Side-chain swaps in a minibinder against a CBM39 domain-containing protein

The target was a CBM39 domain-containing protein from Endopterygota, possibly a single domain of it.

Target sequence: MSGAYKVPNARVQKLCPNGFKVSIPHESGISLFAFHGKLNEKMNGLEAGTWSQDITRSEGGRWTFTNTNTRLKGGDTLYFWTYVLKDGIGYRQDNGIHVF

Starting binder sequence: SRLMARYLEKAEELVDEIEEHVPDIDPDLVEELREKLEEVKSGGASKAERREALKKARNLLMANFQGEPNKDPVELIEVLRKMIELV

A model of the two together, with the target as the first chain:
């Protein structure tokens, strides 16, 4: 081990007909990916938000939060923060933003 | 449920261990964690209120323990996650 881990920028993908995914790549030692987000409303600090979910298994080499319910339109903005447990250490990435 | 009561007892033990073992721990953080666990124990709390209190406790840990190896906060996050699923 030679460098400190940083939570990578999440990939955000719109789904059809509704919803979206937020994901990060797997790395050895990751045991949890937590997503916290709101649509069209900035996060108030490190709040849980409208969606707060812990992902405990990777699939296809990625840790993915999936929403299938939200109807998205152009200009909708996802505000979020993420947390990763890797090798017993927690890491955060704050101030996530994605415009659909 | 009996399982929820066991997890709640374990969560309280882990808060005590964090208070005892984490150097320079913020006493306000410890008190807020205890307050959230007490909200979960309240006989008048709805399922939604209990879930929110547990999520707030988990978020406090994620916000306050970053980049430092510490088994007790990580274990407490896992216990709280189990409790959230059970509510």
């Amino acid at each position: 081990m030679s460098g400190a881990y940083k939570v990578p920028n999440a990939r955000v993908q719109k789904l059809c007909p509704n919803g979206f995914k937020v994901s990060i790549p797997h790395e050895s030692g990751i045991s949890l990916f937590a997503f916290h987000g709101k649509l069209n409303e900035k996060m108030n600090g490190l709040e849980a938000g409208t969606w707060s979910q812990d992902i405990t298994r990777s699939e296809g080499g990625r840790w993915t939060f999936t929403n299938t319910n939200t109807r998205l339109k152009g200009g909708d903005t996802l505000y979020f923060w993420t947390y990763v447990l890797k090798d017993g250490i927690g890491y955060r990435q704050d101030n996530g933003i994605h415009v659909f | 449920s009996r399982l929820m009561a066991r997890y709640l007892e374990k969560a309280e033990e882990l808060v005590d261990e964090i208070e005892e073992h984490v150097p320079d721990i913020d006493p306000d953080l410890v008190e807020e964690l205890r307050e959230k666990l007490e909200e979960v124990k309240s006989g008048g709390a709805s399922k939604a209120e209990r879930r929110e209190a547990l999520k707030k406790a988990r978020n406090l840990l994620m916000a306050n323990f970053q980049g430092e190896p510490n088994k007790d906060p990580v274990e407490l996050i896992e216990v709280l996650r189990k409790m959230i699923e059970l509510v």

All structures and binding outcomes described here were computed by a structure prediction model, and none was measured.

The first trial swapped E68L in a binder loop, and the variant scored about level with the starting design. Glutamate and leucine both only grazed target I89, so neither charge nor hydrophobicity seemed to matter much here. The starting sequence remained the working design.

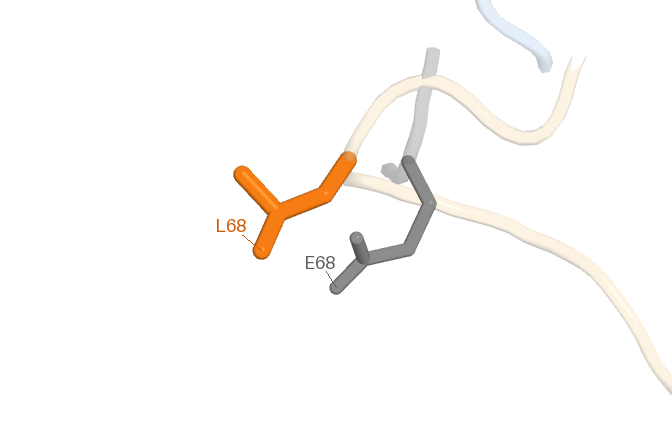
E68L, with no target residue near enough to draw; close-ups show the old side chain in gray, the new in orange and target residues in blue. Here and below, any dashes link polar atoms that lie close in one sampled model; some don't hold up in repeat predictions, and the text doesn't count them.

Trial 2 made N59A in binder helix 3, and predicted affinity rose sharply. Asparagine had rested against target A48; alanine kept that contact and added target W81. Binder K55 and R58 gained hydrogen bonds to the backbone of target S52, and binder M62 reached target H36. The smaller, nonpolar side chain probably let the helix settle closer. N59A entered the working design.

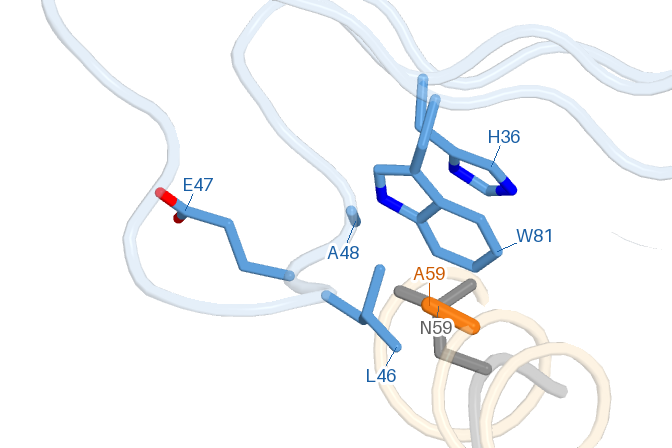
N59A with target H36, L46, A48 and W81.

Trial 3 combined A59G, F65V and P69F, and ranked far lower. The model could not place the binder reliably, leaving no new contacts to interpret. Glycine removes the methyl group that had met target A48 and W81 and tends to loosen helices, but either loop swap could also have been responsible.

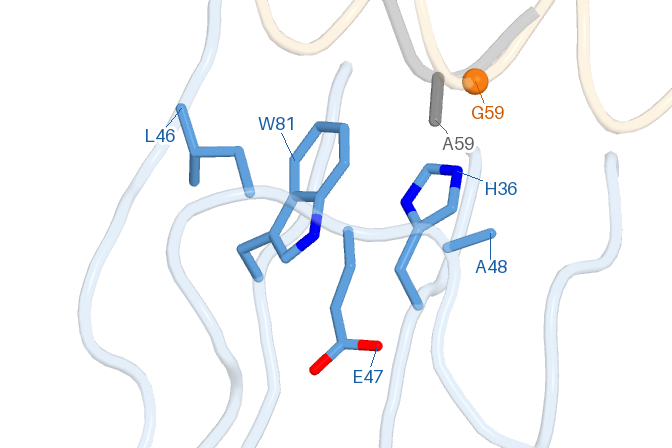
A59G with target L46, A48 and W81.

With N64E, P69L and R81Y in trial 4, computed binding went down steeply. In binder helix 4, tyrosine stayed against target D54 and T56 but could not keep arginine's salt bridge to D54. Leucine 69 gave up proline's contact with target I89 for glancing ones nearby, while position 64 stayed clear of the target. Either loss may have contributed.

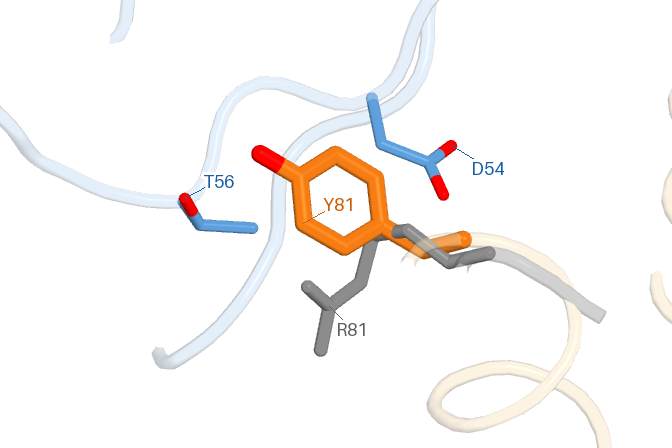
R81Y with target D54 and T56.

Trial 5, K55R in helix 3, scored below the working design. Lysine had lain against target S52 and hydrogen-bonded to its backbone, whereas arginine bonded to the backbone of target G49. The charge was unchanged, so the bulkier tip probably fitted less well.

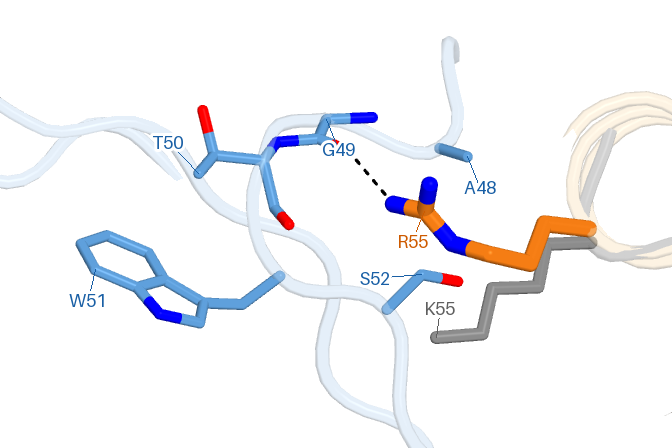
K55R with target A48, G49 and S52.

In trial 6, A59S, Q66E and P69Y together made the modelled interface deteriorate markedly. Glutamate 66 gained a salt bridge to target R92, and serine 59 kept alanine's partners, but tyrosine 69 moved from target I89 to G88. Binder R58 lost its bond to the target S52 backbone, and binder M62 lost target H36. These were gains from N59A, hinting that the hydroxyl disturbed that fit, though serine was not tested alone.

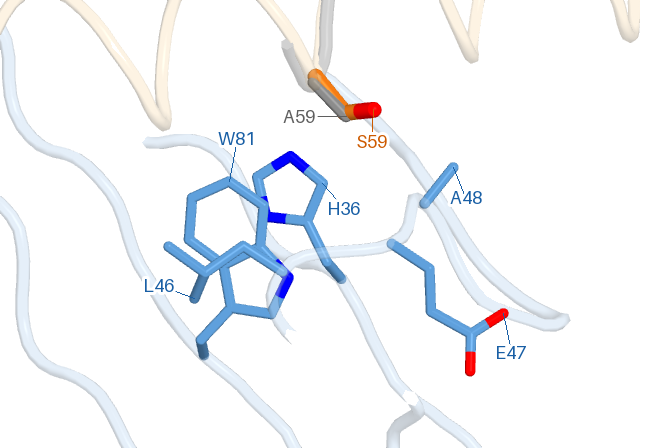
A59S with target H36, A48 and W81.

Trial 7 placed M62H in helix 3, and computed binding went up. Methionine had touched target A34, H36, W81 and Y83. Histidine kept W81 and Y83 and hydrogen-bonded to H36, suggesting that a ring with polar nitrogens suits this partly aromatic, partly polar site. The backbone of binder F65 gained a bond to target Y83, while binder K55 lost its bond to target S52. M62H was carried forward.

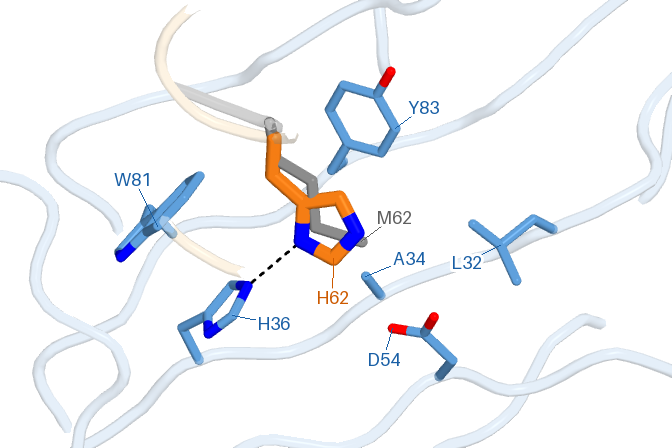
M62H with target A34, H36, W81 and Y83.

R58I, A59M and G67Q, combined in trial 8, ranked far lower and gave no dependable binding pose. Isoleucine could not supply arginine's hydrogen bonds to target S52 or its salt bridge to target D54. Methionine added bulk where trimming had helped, and glutamine replaced a glycine bonded backbone to backbone with target G90. Any of these might have been disruptive.

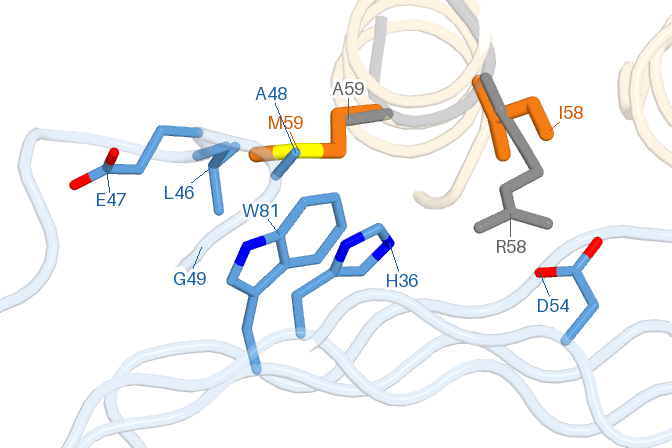
R58I and A59M laid onto the earlier design's pose, with target A48, D54 and W81.

Predicted affinity fell in trial 9, which changed the binder loop by F65L, Q66H and G67V. Position 65 lost its backbone bond to target Y83, and position 67 lost its own to target G90. Histidine 66 still hydrogen-bonded to target R92. The loop may need glycine's flexibility to lie along the target strand, but the swaps were not separated.

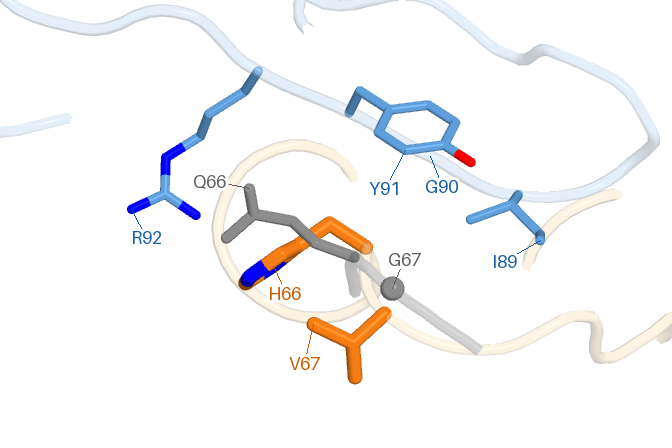
Q66H and G67V with target I89, G90, Y91 and R92.

Trial 10 introduced Q66V, P73V and M83A, and scored above the working design. Valine 66 traded glutamine's bond to the target R92 backbone for nonpolar contact with target G90 and Y91, and binder V74 reached target G88. Binder positions 73 and 83, in helix 4, made no consistent target contact. Valine 66 was the most direct explanation, although the others could have acted through the fold. All three were kept.

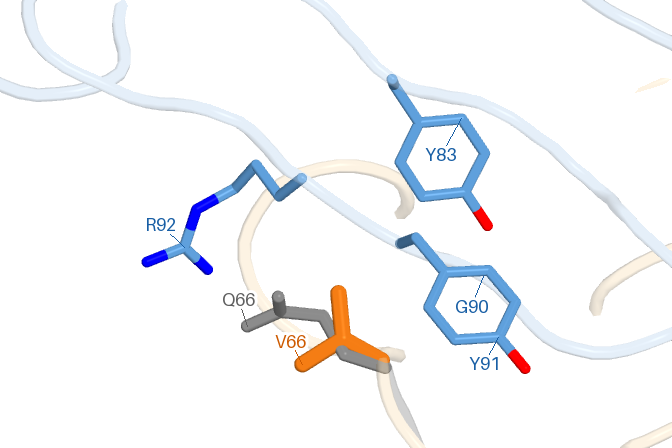
Q66V with target Y83, G90, Y91 and R92.

Trial 11 tested F65V alone, and the modelled interface deteriorated. The binder's backbone bond to target Y83 disappeared, and binder V66 lost target Y91. The phenyl ring may have supported the loop's shape in a way the short, branched valine could not.

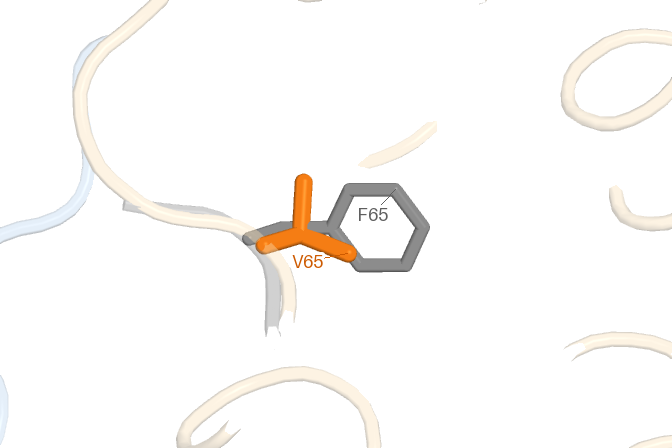
F65V, with no target residue near enough to draw.

H62F, in trial 12, sent computed binding far down. Phenylalanine touched more of the target, adding L32 and A34, but could not hydrogen-bond to H36. Binder R58 lost its bond to the target S52 backbone as binder K55 regained one, and binder I77 shifted from target Y83 to L85. Since methionine also ranked below histidine, this site appeared to reward a polar partner over wider hydrophobic coverage.

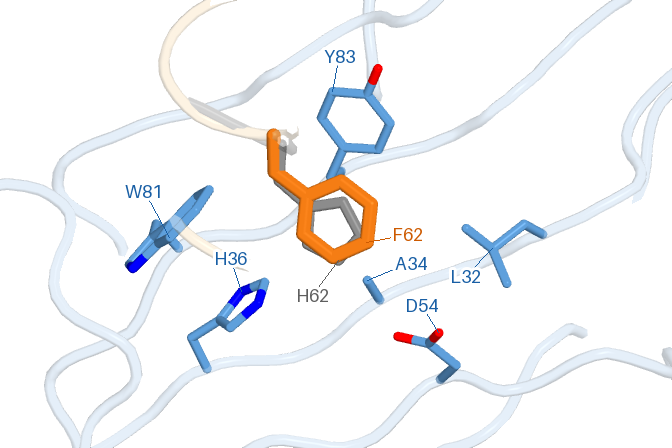
H62F with target L32, A34, H36, W81 and Y83.

Trial 13 brought together A63S, P69M and R81K, and scored far below the working design. Serine 63 and lysine 81 kept their predecessors' contacts. Methionine 69 spread across target L85 and G88 to G90, adding a backbone bond to G88. However, binder V66 slid from target G90 and Y91 to R92, and binder V74 lost G88, so the loop's new contacts may have displaced more useful ones.

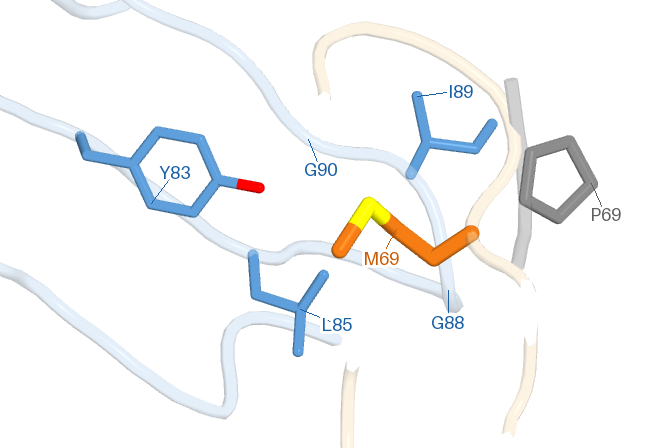
P69M with target L85, G88, I89 and G90.

Trial 14 isolated R81K, and predicted affinity held steady. Lysine lay against target D54 and T56 as arginine had, keeping a positive charge near the aspartate. This pointed to A63S, P69M or the combination as the source of the previous drop. The working design kept arginine.

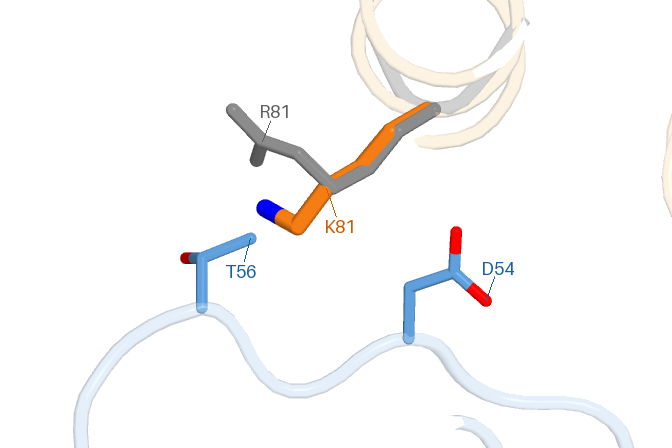
R81K with target D54 and T56.

V74T in helix 4 ranked about the same in trial 15 and was not adopted. Threonine, similar in shape to valine, retained target L85 but lost G88. The bond from binder F65 to target Y83 also vanished, suggesting that its loss alone did not explain the F65V result.

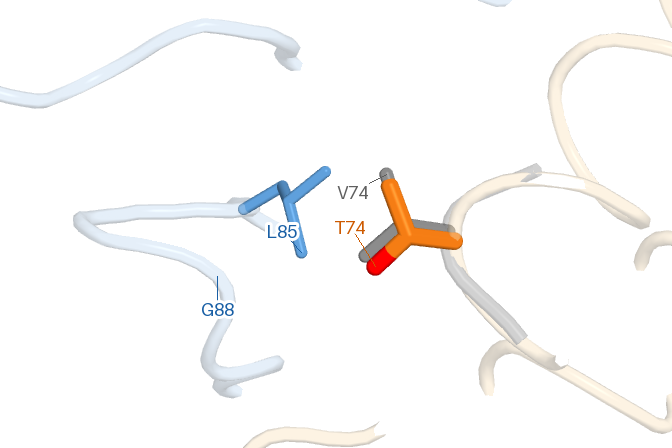
V74T with target L85 and G88.

In trial 16, K55Q, A63N and N70S lowered predicted affinity greatly. Each new residue kept its predecessor's contacts, including those of position 63 with target L46 and R92. Binder V66 again slipped from target G90 and Y91 to R92. A larger, polar residue at 63 may have nudged the loop, but the contacts did not identify a cause.

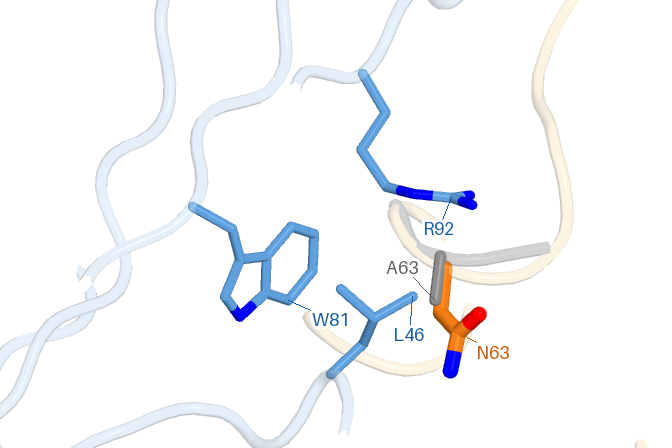
A63N with target L46, W81 and R92.

Trial 17 combined A63S, F65Q and E68T, and ranked lower. Contacts at binder positions 63 and 68 were unchanged. Position 65 lost its backbone bond to target Y83 and binder V66 lost target Y91, as with F65V, so removing the ring was a plausible contributor.

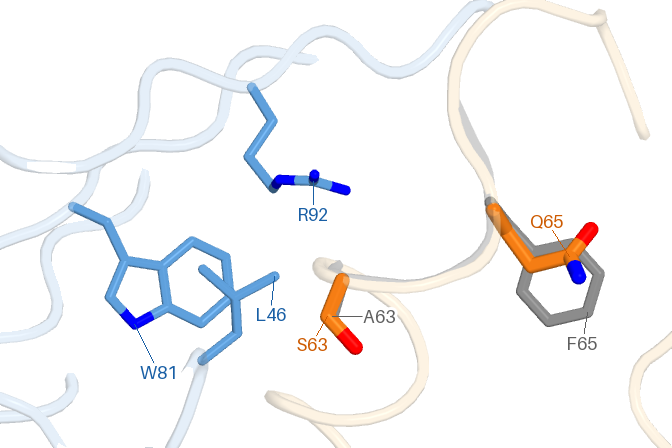
A63S and F65Q with target L46, W81 and R92.

Computed binding was essentially unchanged by N70H in trial 18. Both side chains at this loop position only skimmed target G88, and asparagine was retained.

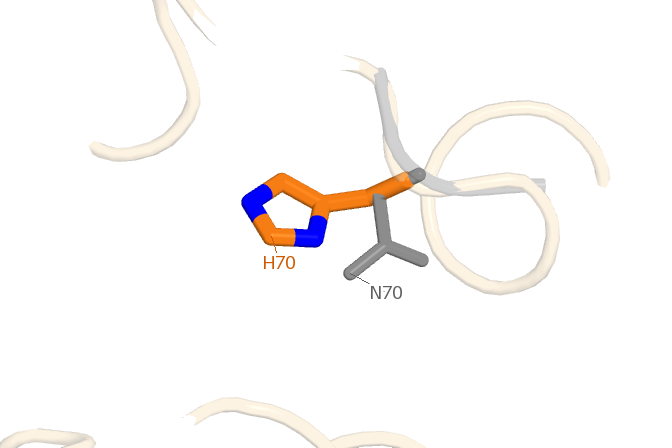
N70H, with no target residue near enough to draw.

Trial 19, K55T, scored level with the working design and was not kept. Lysine had leaned on target S52, while threonine only brushed S52 and A48. Lysine's contact thus seemed dispensable by this stage, although arginine had been unfavorable earlier.

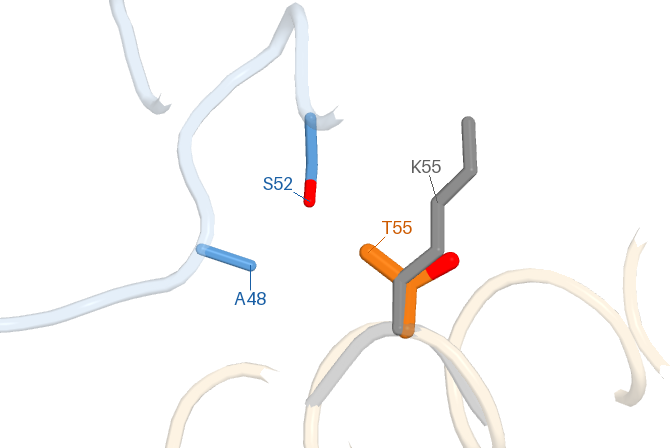
K55T with target A48 and S52.

The best design overall came from trial 10 and carried N59A, M62H, Q66V, P73V and M83A. It ranked far higher than the start, and its interface was predicted with confidence.

Final binder sequence: SRLMARYLEKAEELVDEIEEHVPDIDPDLVEELREKLEEVKSGGASKAERREALKKARALLHANFVGEPNKDVVELIEVLRKAIELV

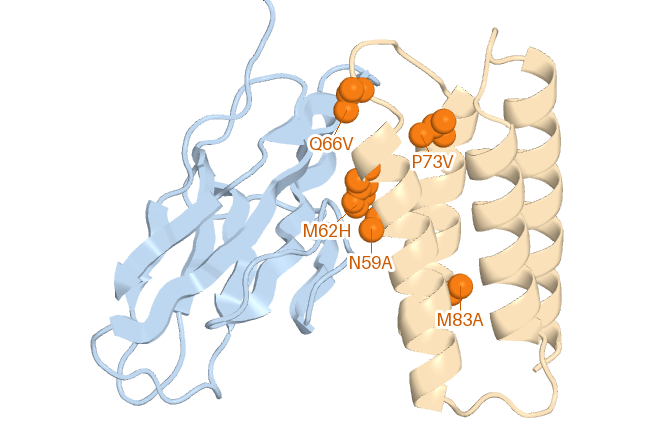
The final complex, with the target in pale blue, the binder in pale orange and side chains that differ from the start as orange spheres.

Against this target, the predictions favor a closely seated helix 3, with alanine at binder position 59 against target A48 and histidine at 62, bonded to target H36 and resting on W81 and Y83. These had the clearest support, from single swaps. Binder R58, engaging target S52 and D54, and A63, beside target L46, also carried the interface, though they were changed only in losing combinations.

In the loop, the predictions favor phenylalanine at 65 and, less certainly, valine at 66 against target G90 and Y91, glycine at 67 for backbone pairing, and proline at 69 against target I89. Helix 4 supplied V74 or threonine near target L85, I77 against target Y83, and arginine or lysine at 81 beside target D54. Binder positions 68 and 70 tolerated the single swaps tried, as did 55 with threonine. The predictions argue against arginine at 55, phenylalanine at 62 and valine at 65, and more tentatively against polar residues at 59 and 63 or bulky ones at 67 and 69.